The target is a DUF5675 domain-containing protein from Bacteroidota, and the sequence used here may be just one domain of it.

Target sequence: MKLELIRTYFPNGTNGTIFLNGKILCYSIELPWHNNLSRISCIPEGTYELRKRYSPKYKWHLLLNNVPNRQLILIHVANDAKKELKGCIAPVSLLTAEGKGLESRIALKKINAIVFPELDQNKSRTPPSTSGTITSFLTIKS

The binder is a helical minibinder of 89 residues, starting from this sequence: DPLVARAKRRIQQRLAAMTGEERRQLARAGREVERMRRAGYSFAQINARLNRLADENPVYDVLAFFVQGWDNGVLSEAEFAELIREAGQ

The site on the target combines strand residues (L94 to A97 and K100 to L102), loop residues (V77, N79, D80 and E103) and helical residues (K83, E84 and S104 to I106). The binder faces it with helices 1, 3 and 4. All structures and outcomes here are model predictions, so experiments might show different effects on binding. Each candidate is made from the running best and compared with it, beginning with the starting design.

What happens with Q68R+N72I in the binder's helix 4? The candidate is a poorer predicted binder, and the starting design stays. Originally, Q68 rests against target N79 and hydrogen-bonds to the backbone of E103, while N72 lies against target K100 and bonds to the backbone of G101. Isoleucine has no side-chain group for such a bond, and arginine is longer and charged. Either could matter, but the candidate cannot be placed reliably on the target.

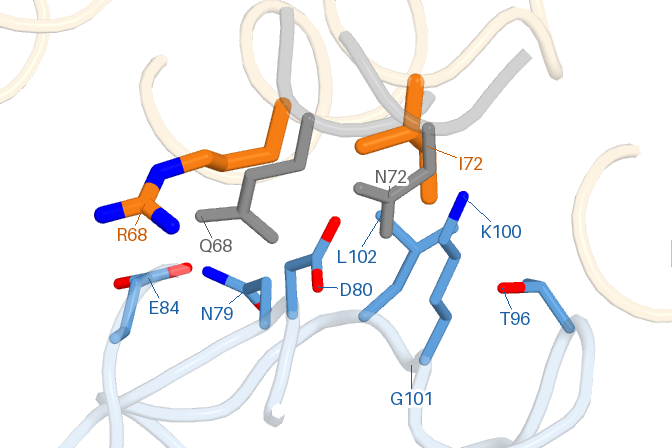
Q68R+N72I near target N79, K100, G101 and L102, with old side chains in gray, new ones in orange and target residues in blue. Here and below, any dashes link polar atoms that lie close in one sampled model; only those that persist from model to model count as bonds in the text.

How does D1S+Q68E fare? It is a better predicted binder and becomes the running best. Binder position 1 makes no lasting contact as either residue. E68 keeps the hydrogen bond to the target's E103 backbone but gives up the contact with N79. A carboxylate is a good acceptor for a backbone NH, which may help, though the two mutations cannot be separated.

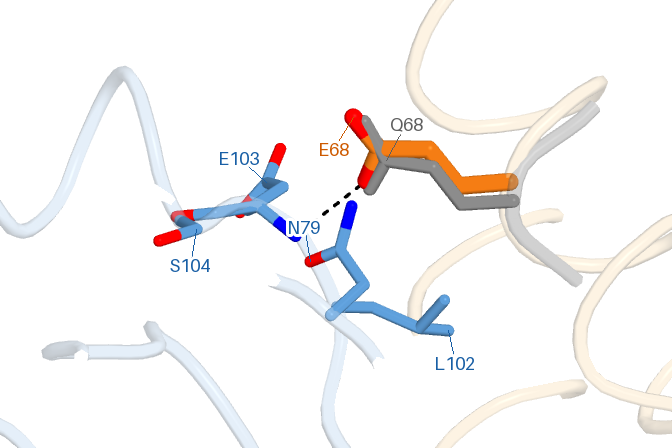
Q68E beside target N79, L102, E103 and S104.

What about L3M+F65W, in helices 1 and 4? This pair gives a poorer predicted binder and is dropped. Binder M3 lies against target L95 and T96, just as L3 does. W65 keeps the contacts of F65 with target L102 and E103 but loses L94, and binder N72 loses L102. The larger ring may fit less well, and new salt bridges from binder D61 to K109 and D71 to K83 apparently do not compensate.

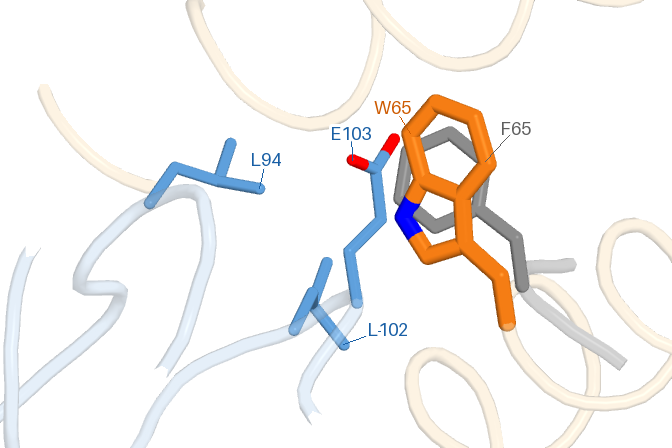
F65W with target L94, L102 and E103.

What does R14W do on its own? The result is a far poorer predicted binder, so R14 stays. From helix 1, this arginine forms a salt bridge with target E103. Tryptophan cannot supply the positive charge, and the model finds no dependable arrangement for the complex. With just one mutation involved, the loss traces to this position, probably through the missing charge pair.

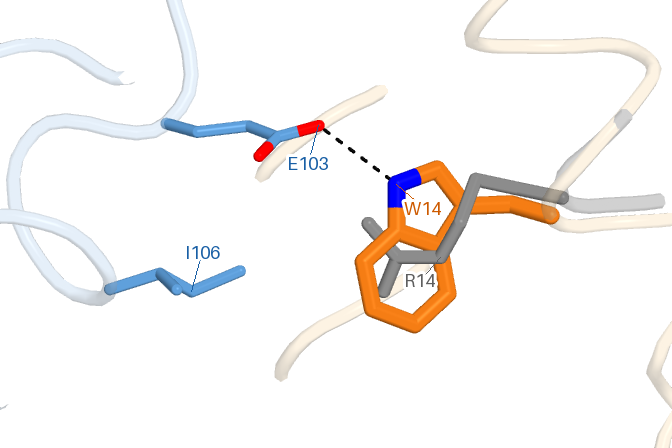
R14W near target E103 and I106.

Next comes N51Y+E68F: how does it compare? It is a poorer predicted binder and is set aside. In helix 3, N51 leans on target R105; Y51 keeps that contact, reaches V77 and bonds to R105 through its backbone. F68 touches target N79 but cannot make the hydrogen bond that E68 makes to the E103 backbone. Elsewhere, binder D61 gains a salt bridge with K109 and N72 loses L102. The lost hydrogen bond may outweigh the added contacts.

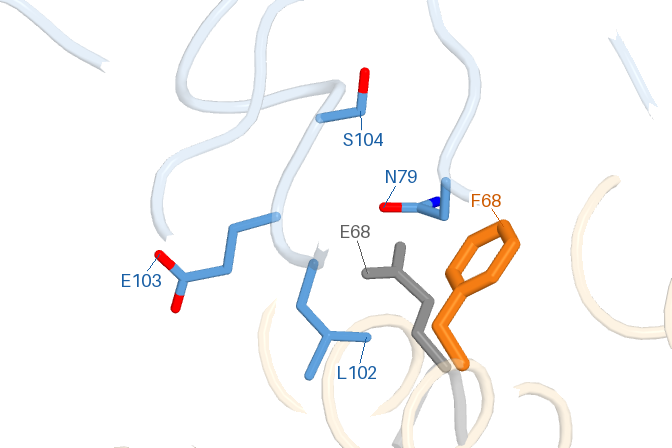
E68F among target N79, L102, E103 and S104.

Where does L3F+A54K lead? It produces a far poorer predicted binder, and the running best holds. Binder L3 sits against target L95 and T96, while A54 in helix 3 has no consistent partner. Phenylalanine could crowd the strand, or lysine could bring positive charge too close to target R105. The candidate's position is too uncertain to tell.

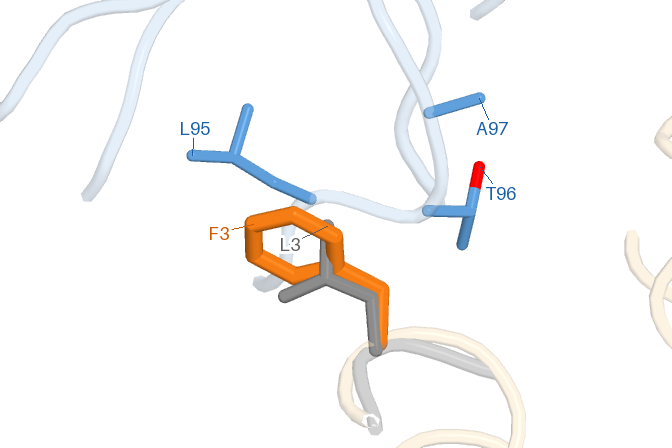
L3F beside target L95, T96 and A97.

What follows from R10H+R14I, both in helix 1? The candidate is a far poorer predicted binder and is discarded. In the running best, R10 only grazes target S93, L94 and E103, while R14 makes its salt bridge with E103. Neither replacement offers a dependable positive charge, and no clear binding arrangement emerges. This agrees with R14W, but says little about R10 alone.

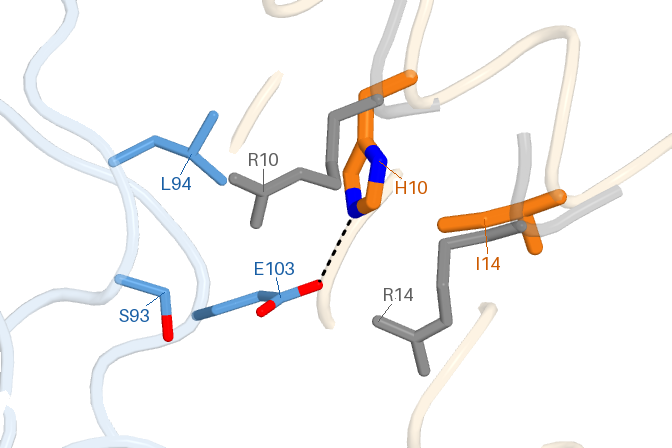
R10H+R14I near target S93, L94 and E103.

And V4Y+R10N, in the same helix? This is also a far poorer predicted binder, so neither mutation is kept. Binder V4 just brushes target T96, and R10 has only its light contacts, yet the candidate cannot be positioned with confidence. Those contacts do not explain so large a loss. Tyrosine's bulk or the removal of a positive charge near target E103 might.

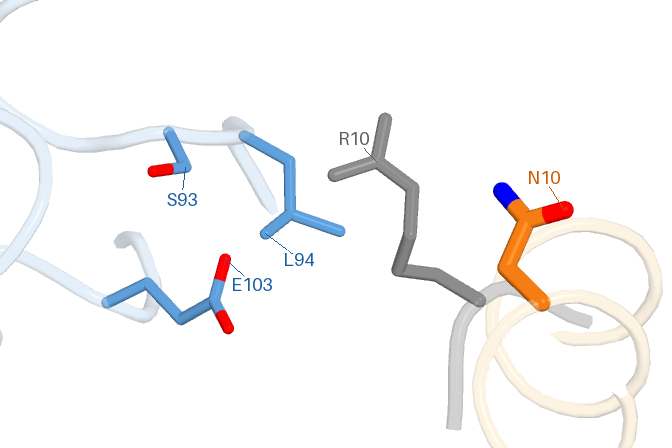
R10N near target S93, L94 and E103, with the candidate laid onto the earlier design's pose.

How does L3I+R14E turn out? A far poorer predicted binder results, and it is rejected. Isoleucine branches closer to the backbone than leucine, which could alter the binder's fit against target L95 and T96. E14 replaces the positive partner of target E103 with a negative one. The modelled placement is unreliable, but R14W makes the charge reversal the likelier cause.

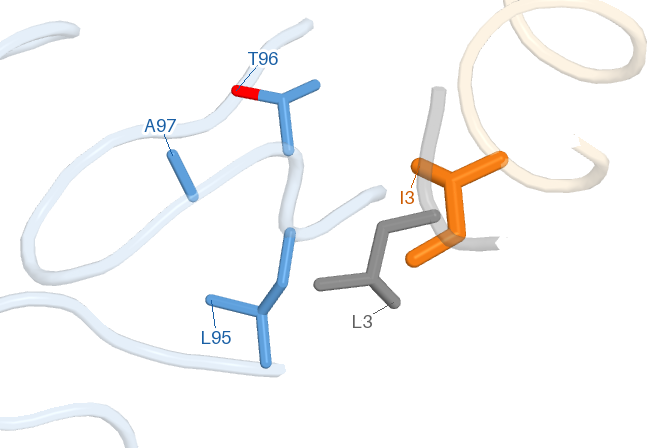
L3I next to target L95, T96 and A97.

What is the effect of R14D+F65I? The candidate is a far poorer predicted binder and goes no further. Binder D14 sits close to target E103, turning a salt bridge into a meeting of like charges. I65 still touches E103 but loses the leucines L94 and L102. Binder N72 also loses L102, while D71 gains a salt bridge with K83. Repulsion and reduced hydrophobic contact probably both contribute.

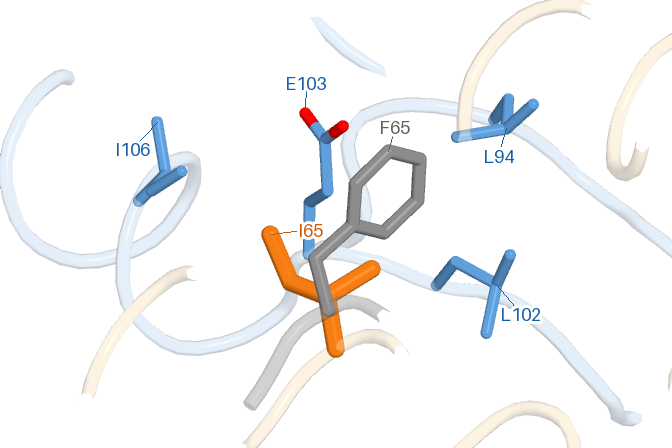
F65I with target L94, L102, E103 and I106.

What comes of D61N+F65M in helix 4? This candidate is a far better predicted binder, and both mutations enter the running best. Where D61 only skims target I106, N61 settles against it and hydrogen-bonds to R105. M65 keeps target L102 and E103, although it loses L94 and binder N72 loses L102. W65 and I65 also give up L94, so that loss cannot by itself decide the outcome. Flexible methionine may let the helix seat more comfortably, but the gain belongs to the pair.

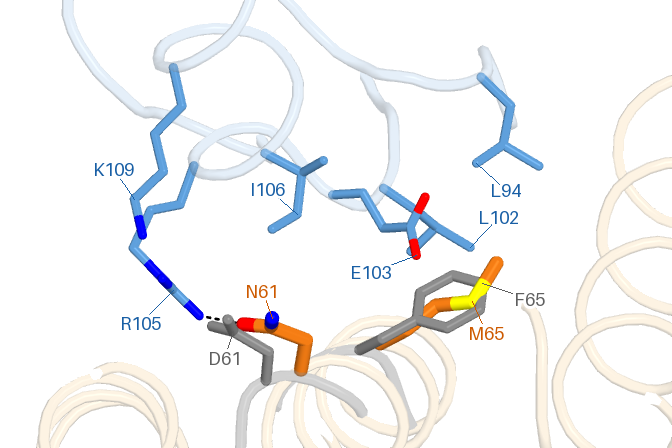
D61N+F65M near target L102, E103, R105 and I106.

Does I11M, in helix 1, make a difference? It gives a better predicted binder and is carried forward. Both residues make only glancing contact with target L102, so the direct contact does not explain the gain. Elsewhere, binder L3 gains contact with target L95, and N72 gains a hydrogen bond to the backbone of N79. The unbranched side chain may allow a small adjustment across the interface.

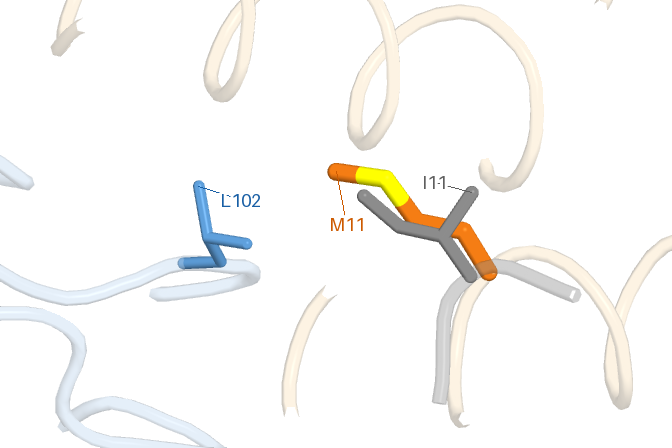
I11M beside target L102.

How do A7Q+N51R+G69A perform together? They make a far poorer predicted binder and are all dropped. Binder A7, in helix 1, lightly touches target L94, T96 and L102, and G69, in helix 4, grazes L102. N51 lies against target R105 and bonds to it through its backbone. Larger residues at 7 and 69 may lack room, and R51 could repel R105, but the model offers no trustworthy complex in which to check.

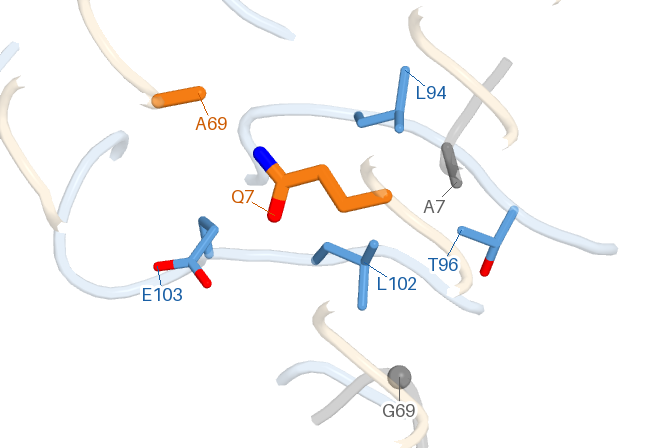
A7Q and G69A near target L94, T96, L102 and E103.

What about V4I+N51Q+G69N? The outcome is a far poorer predicted binder, leaving the running best unchanged. Each mutation enlarges a binder residue: V4 at the edge of target T96, N51 against R105 and G69 near L102. Again the placement is uncertain. Both triple mutants replace G69, hinting at tight space there, but both also replace N51, so neither position can be singled out.

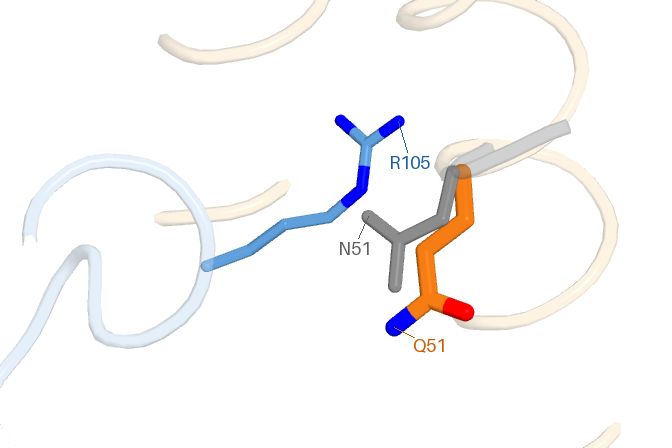
N51Q beside target R105, with the candidate laid onto the earlier design's pose.

What happens with S1N+N47L+N61D? It is a better predicted binder and takes over as the running best. Binder position 1 brushes target T96 before and after, while L47 in helix 3 makes a faint new contact with N79. The restored D61 stays against target I106 and turns the hydrogen bond with R105 into a salt bridge.

Elsewhere, binder R10 gains a salt bridge with E103, M11 closes on L102 and A54 meets R105, while L3 loses L95, D55 loses a salt bridge with K109 and M65 loses a contact it had regained with L94. No single mutation can be credited, but N61 is evidently dispensable, which suggests that M65 matters in the earlier pair.

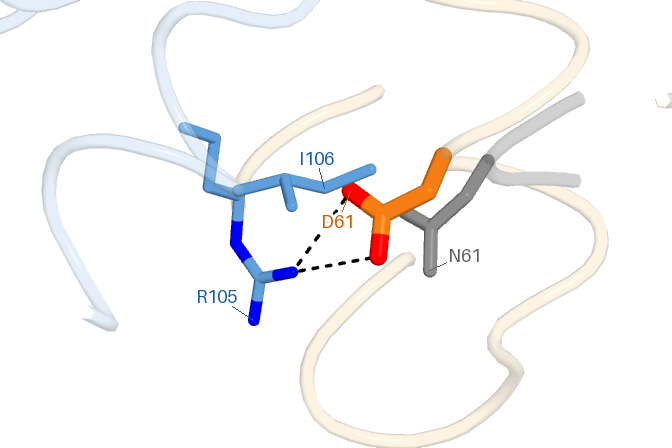
N61D with target R105 and I106.

How does D55A+D71Q compare? This candidate is a poorer predicted binder and is not kept. Binder D55, in helix 3, forms a salt bridge with target R105. D71, in helix 4, hydrogen-bonds to target N79 and holds K83 through a salt bridge and a backbone bond, despite the like charge of nearby E84. Neither replacement keeps a stable contact. Other contacts shift both ways, but the missing charge pairs are the likeliest explanation.

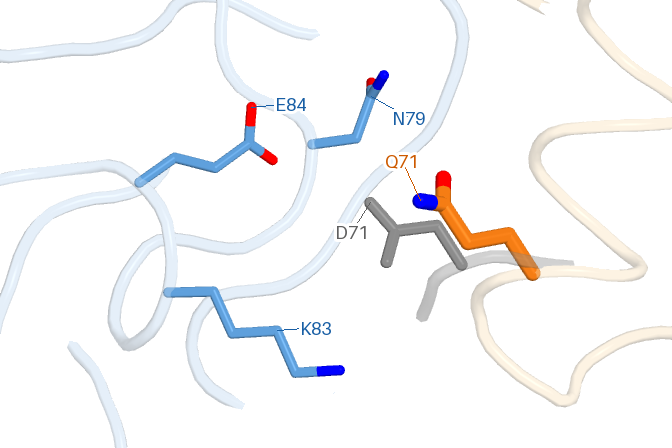
D71Q near target N79, K83 and E84.

What does E68I+N72L bring? It yields a poorer predicted binder, so both polar residues remain. Binder I68 still touches target N79 and L102 but lacks the bonds of E68 to the backbone of E103 and S104. L72 lies against target D80 and K100, without the hydrogen bonds of N72 to N79, K100 and G101. Binder M11, N51 and A54 also lose interactions. Hydrophobic contact seems a poor substitute for hydrogen bonding here.

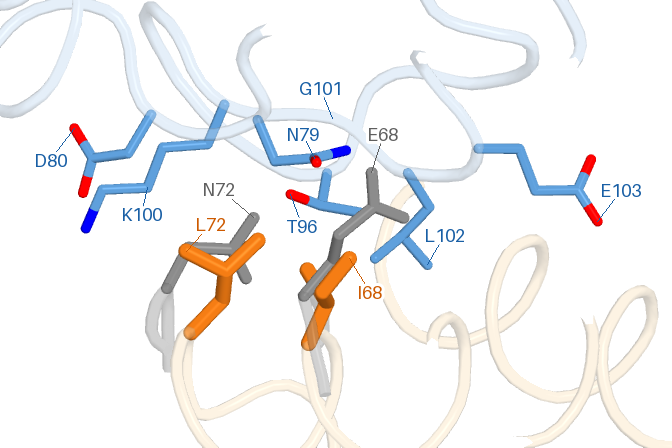
E68I+N72L among target N79, D80, K100, G101, L102 and E103.

And M65L alone? The candidate is a poorer predicted binder, and methionine stays. Both residues contact target L102 and E103, but with leucine, binder M11 loses L102, E68 loses its bond to the S104 backbone and D71 loses its backbone bond to K83. The branched side chain may shift helix 4 enough to disturb its neighbors.

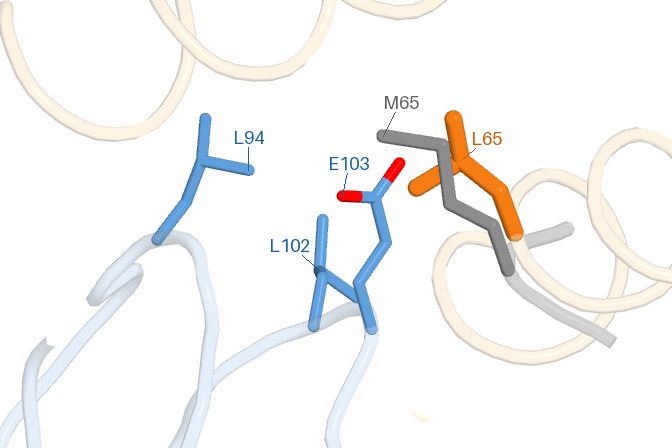
M65L with target L94, L102 and E103.

The best design overall carries D1N+I11M+N47L+F65M+Q68E, with position 61 back at aspartate. It is a far better predicted binder than the starting design, and its interface is modelled with confidence.

Final sequence: NPLVARAKRRMQQRLAAMTGEERRQLARAGREVERMRRAGYSFAQILARLNRLADENPVYDVLAMFVEGWDNGVLSEAEFAELIREAGQ

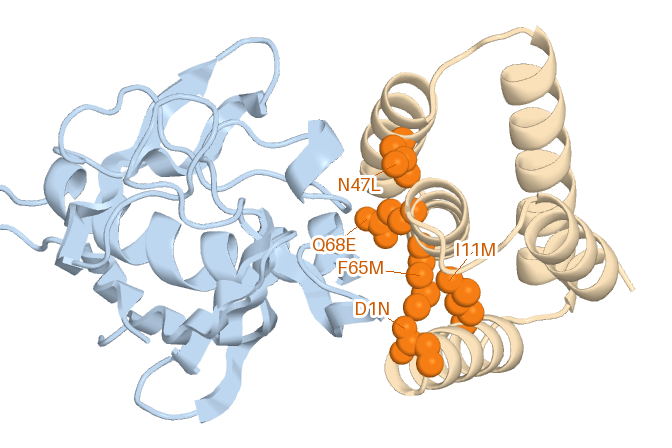
The whole final complex, with the target in pale blue, the binder in pale orange and side chains that differ from the start as orange spheres.

So what does this target want from a binder? The predictions favor complementary charges around a hydrophobic patch. Target E103 calls for arginine at binder position 14, probably supported by R10. Target R105 is met by aspartates at 55 and 61, with N51 and A54 alongside, and target K83 by D71. Against target L102, the predictions favor flexible methionines at 11 and 65, while L3 and V74 cover T96. Positions 68 and 72 appear to need polar side chains, here glutamate and asparagine, that can bond to the target's backbone.

The predictions argue most strongly against replacing R14. They also disfavor leucine at 65 and, less certainly because the mutations come in combination, tryptophan or isoleucine there, hydrophobic residues at 68 and 72, removal of the acids at 55 and 71, and extra bulk at positions 4, 7 and 69.